Editing a minibinder against GSK3-beta interaction protein

The target is GSK3-beta interaction protein from Neognathae: METDCSPMELTNNTESEEDSDYRDFEEADVKDMRLEAEAVVNDVLFAVSNMFVSKTLPCAEDVAYINVETRERGRYCVELTDSGLRVVAYDFDQTDDSLQNPYHETVYSLLDTLSPAYREVFGNALLQRLEALKRDSQS

The starting binder is: SNFFLKEKKKKLILYIRVEVFHQIVFIEKLIKKGKGKSKKEIQKMINKAEKILKRAIKEAKELANQ

Computed backbone of the complex, before any changes:
């Protein structure tokens, strides 16, 4: 099984059930790191000040770039490849080949390292969503 | 060593938070579609997710203080 369908699943979420119940036994047409990058952004956007896929840096099927501004006001450009995610610059839409930052397997790991505010916001937001669910389910 | 144990603990805490996040999304979808599970079953799922998350938050705070 060589398909990487996770980003496509995120992007075509609820309405795709109109296509009945078929699930990911279909191969993804083309691996597209831009689509994976968009899914990554959607997963954690609530816990940062700003985050979006770069439109100015080159995107290929095997690489995409994500601009991140944390709640501490730190700015980062993050490279996403099959090797994972790493910071490649300390500003938007830039790369700095002199940097040798480590790869992270997930965006969660990357942001947890970069941003103490992310660590606090992510956990607290999950608690708030659970509390909202408790109120709704008890009615 | 202690360093490797702390790093493994950090990874576990991150994994648990992500799993709770996906459980919350799953529960939200169940409630929105209104089928499959009773209110009692959904409430049990919510309570379980909350316990796991609170434990992970507590462990994360303890790790940060080391």

All structures and binding outcomes here are computational predictions, and none has been measured.

What does F21H do in the binder's first helix? The predicted effect is neutral, and the starting design remains the incumbent. F21 rests against target F122 and L126. H21 keeps those contacts, reaches target F46 and Y108, and hydrogen-bonds to the side chain and backbone of target D43. The cost of burying a polar ring may offset these gains.

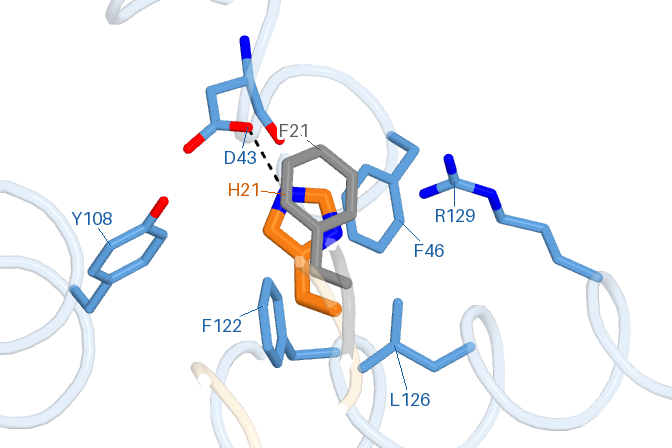
F21H beside target D43, F46, Y108, F122 and L126, with the old side chain gray, the new one orange and target residues blue. Dashes in these pictures mark polar contacts in a single prediction; the text follows the consensus of the predictions, so the two can differ.

What about F21H+E50L, which adds an edit in the second helix? This mutant has a positive predicted effect and becomes the incumbent. Binder E50 forms a salt bridge with target K134 but lies near the like charge of target E131. L50 instead nestles against both and against target L130. Since F21H alone is neutral, E50L appears to make the difference, probably by replacing repulsion with nonpolar contact.

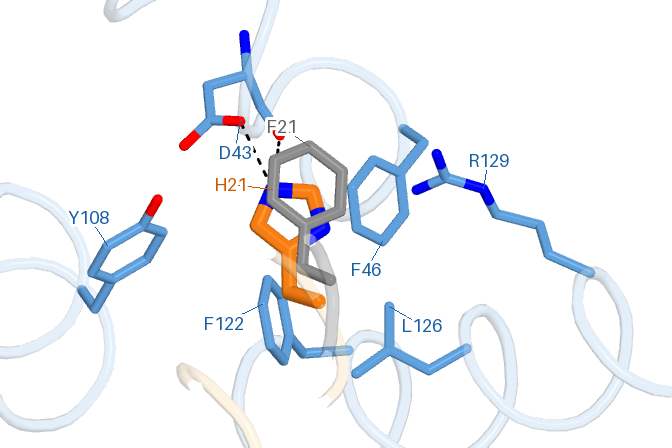
F21H among target D43, F46, Y108, F122 and L126.

How does E28I+I31D fare? Its predicted effect is strongly negative. In the incumbent, E28 pairs with target R129 and lies against target L133, which binder I31 only grazes. The mutant cannot be placed reliably on the target, so its contacts are unknown. Losing the salt bridge is a plausible cause, though the new charge at binder position 31 may also matter.

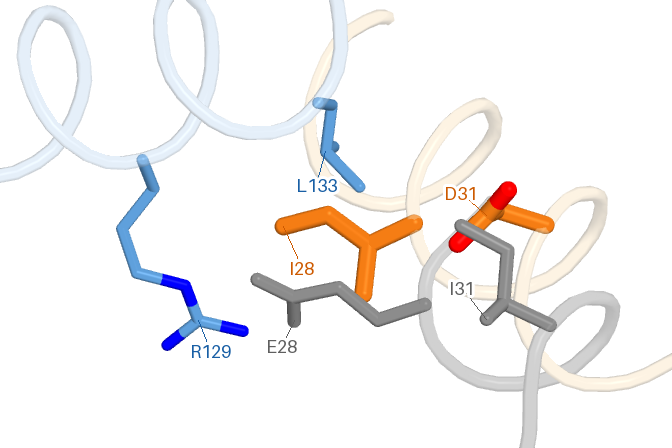
E28I+I31D with target R129 and L133.

What follows from H21W+I27P? The predicted effect is large and negative, with no dependable binding arrangement. Binder H21 sits closely surrounded beside target D43, where tryptophan may be too bulky. Binder I27 hardly meets target L133, but proline lacks a backbone amide hydrogen and could disrupt the first helix. Either edit could be responsible.

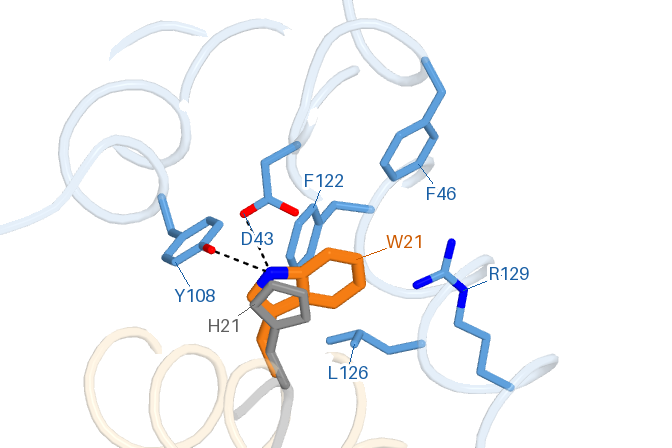
H21W near target D43, F46, Y108 and F122.

Where does H21F+K39Y lead? The predicted effect is neutral, so the incumbent stays. Binder F21 retains target Y108, F122 and L126 but gives up D43 and F46, and binder H22 loses its hydrogen bond to target Y108. In the second helix, Y39 extends the contact of K39 with target S137 to Q138. These changes may cancel, or each may matter little.

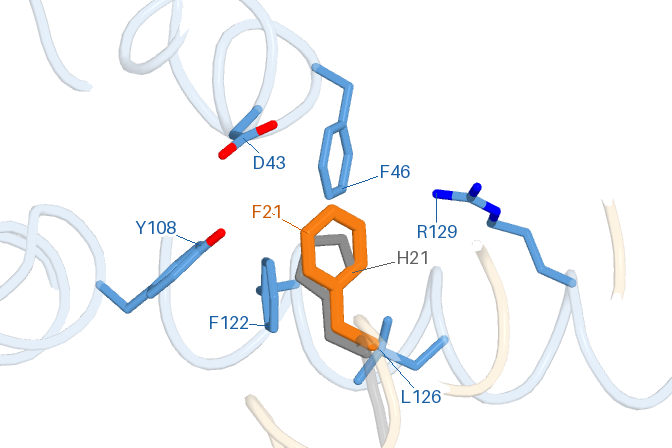
H21F with target D43, Y108, F122 and L126.

What happens with L14D+L53M? Here the predicted effect is negative, and the binder shifts on the target. Binder L14 lies across target Y108, S109 and D112, whereas D14 forms a salt bridge with target R119. Binder L53 touches target L126 and L127, while M53 exchanges L127 for target G123 and L130. The new contacts apparently do not repay the lost packing, but neither edit can be singled out.

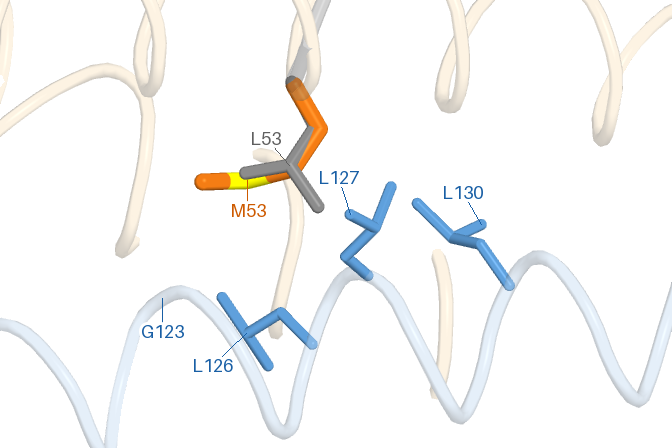
L53M with target G123, L126, L127 and L130, the old binder overlaid on the new pose.

How does E28Q+A49I compare with the incumbent? The effect is predicted to be negative. Binder Q28 still touches target L133 but has no charge for the salt bridge with target R129. Binder I49 meets target L130 just as A49 does, gaining no new partner. The missing charge pair is a likely cause, although crowding by isoleucine is also possible.

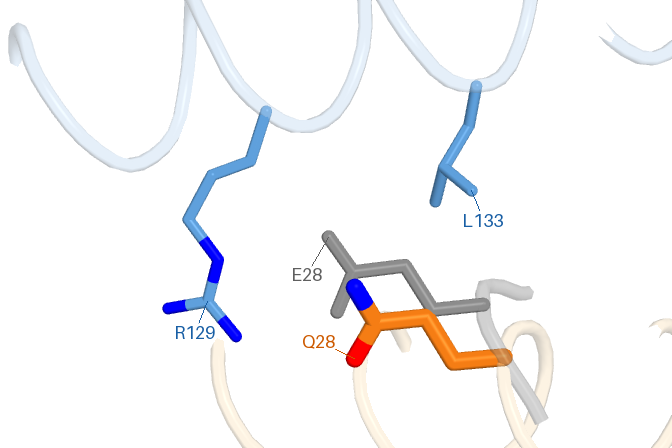
E28Q beside target R129 and L133.

What comes of R17D+L53Y? A negative effect is predicted. Binder R17 pairs with target D112 and hydrogen-bonds to the backbone of target R119, and D17 trades both for a salt bridge with R119. Binder Y53 keeps target L126 and gains G123 but leaves L127. Either exchange could account for the decline.

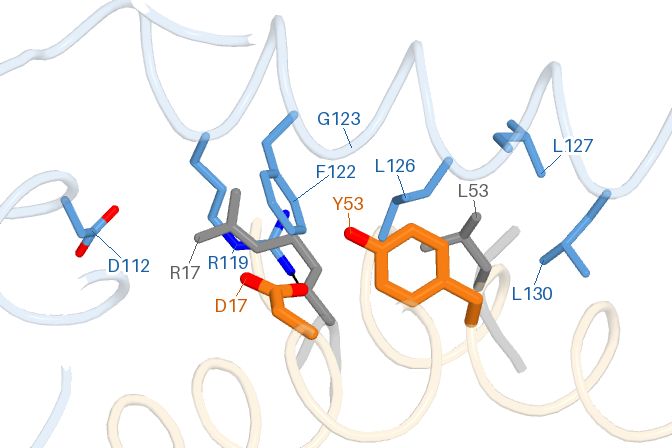
R17D+L53Y with target D112, R119, G123, L126 and L127.

What does V20I+E28I bring? The predicted effect is strongly negative. In the incumbent, V20 rests on target L126 and E28 pairs with target R129, but the mutant yields no trustworthy placement. Every mutant that replaces E28 has fallen behind, which suggests that its charge matters, though each also carries another edit.

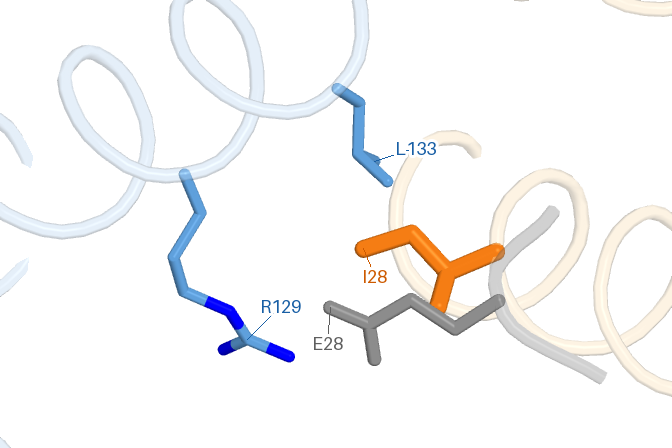
E28I with target R129 and L133, the mutant overlaid on the earlier design's pose.

How does the design respond to Q43V+A60D in the second helix? The predicted effect is positive, making this mutant the incumbent. Binder Q43 hydrogen-bonds to the backbone of target S137, while V43 simply leans on that residue. Binder A60 has no lasting target contact, but D60 forms a salt bridge with target R119. That pairing is an appealing explanation, although the edits are not tested separately.

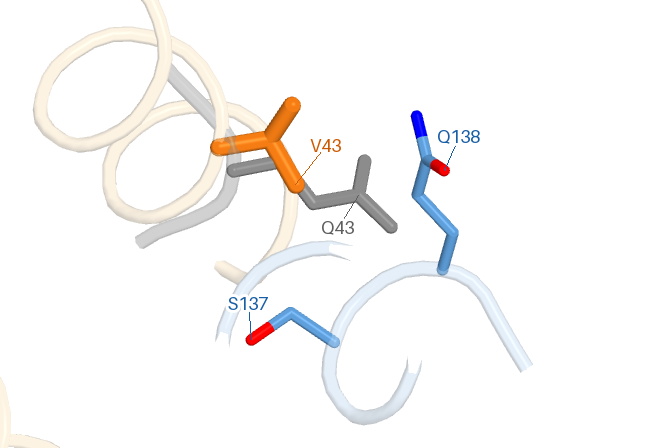
Q43V near target S137 and Q138.

What is the result of I27Y+L53F? This pair has a negative predicted effect. Binder Y27, like I27, only brushes target L133. Binder F53 keeps target L126 and L127 and adds G123, while binder R17 loses its hold on target R119 and F122. The larger ring at position 53 may disturb the nearby fit, but Y27 cannot be excluded.

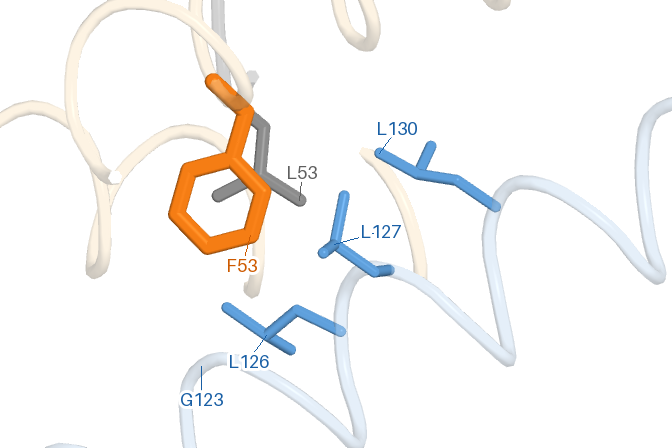
L53F among target G123, L126, L127 and L130.

What does L53N do alone? Its predicted effect is negative. Binder N53 hydrogen-bonds to the backbone of target G123 but loses leucine's packing against target L126 and L127. This single edit isolates the position, and it suggests that a hydrogen bond is a poor substitute for covering these nonpolar side chains.

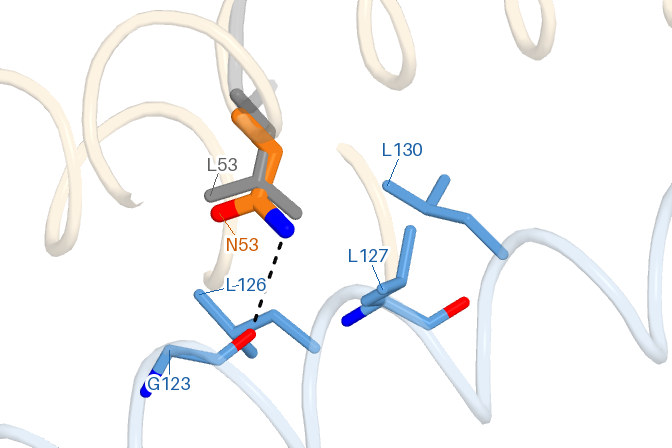
L53N beside target G123, L126 and L127.

And L14Q+L53P? The predicted effect is sharply negative. At binder position 14, contact moves from target Y108 and S109 to D112. Binder P53 keeps target L127 but loses L126. Reduced nonpolar contact on both helices, perhaps with proline distorting the second, could explain the size of the drop.

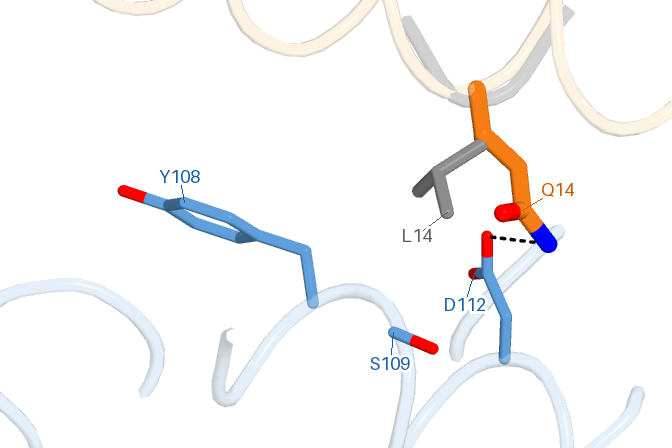
L14Q with target Y108, S109 and D112.

How does V43L+L53N turn out? The prediction is a negative effect. Binder L43 reaches beyond target S137 to K134 and Q138, while binder N53 again trades target L126 and L127 for a hydrogen bond to G123. The wider contact at position 43 does not seem to make up for L53N.

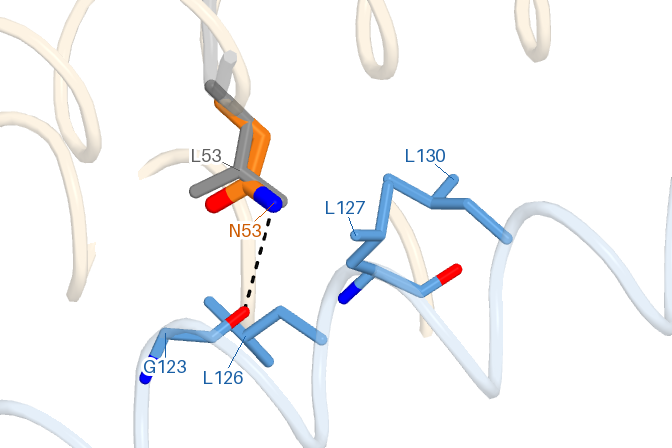
L53N with target G123, L126, L127 and L130.

What does V25K do in the first helix? The predicted effect is positive, and the mutant takes over as incumbent. Binder V25 scarcely reaches target R129, whereas the longer, positively charged K25 forms a salt bridge with target D43. The gain belongs to this edit, most likely through that charge pair.

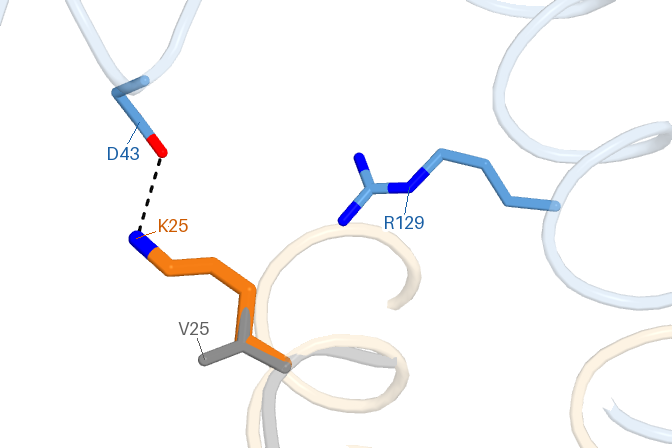
V25K near target D43 and R129.

What happens with R17K+K39Y? A positive predicted effect makes this the new incumbent. Binder K17 keeps the hydrogen bond to the backbone of target R119 and the contact with F122, adds target G123, and no longer holds a like charge close to R119. Binder Y39 loses the hydrogen bond from K39 to the backbone of target S139 and only skims S137. Relief of repulsion is a reasonable inference, though K39Y may contribute.

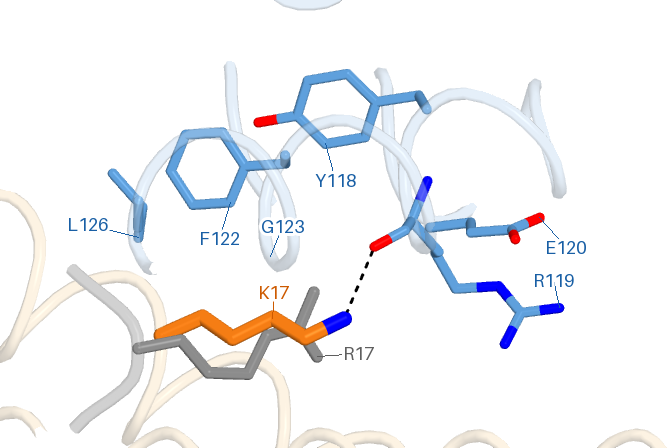
R17K among target R119, F122 and G123.

The best design overall carries R17K+F21H+V25K+K39Y+Q43V+E50L+A60D, and its predicted effect relative to the start is strongly positive. Its sequence is: SNFFLKEKKKKLILYIKVEVHHQIKFIEKLIKKGKGKSYKEIVKMINKALKILKRAIKEDKELANQ

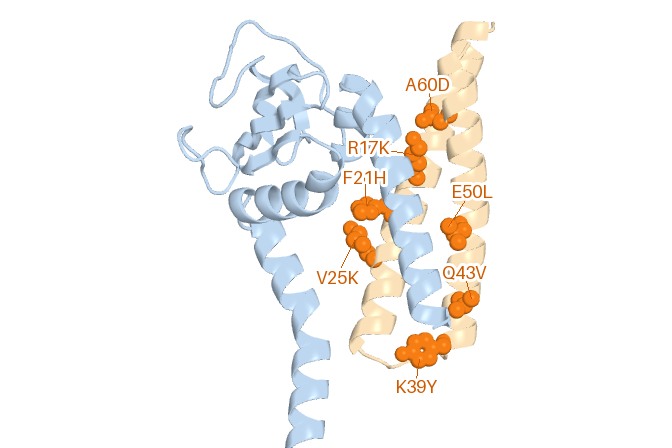
The whole final complex, with the target pale blue, the binder pale orange and side chains that differ from the start as orange spheres.

The predictions favor two intact helices presenting a nonpolar face to target L126, L127, L130 and L133. Binder V20, I24, I46, A49, L50, L53 and I57 supply that face, with the clearest evidence for leucine at positions 50 and 53. Binder L14 and V18 cover target Y108, and position 21 accepts histidine or phenylalanine against target F122 and L126.

Around this core, the predictions favor complementary charges: lysine at binder position 25 for target D43 and, less certainly, glutamate at 28 for target R129 and aspartate at 60 for target R119. Lysine at binder position 17 appears to suit the backbone of target R119. They disfavor glutamate at binder position 50, near target E131, and asparagine at 53. On the weaker evidence of paired edits, they also discourage larger side chains at 53, polar ones at 14, tryptophan at 21, loss of the charge at 28 and proline within either helix.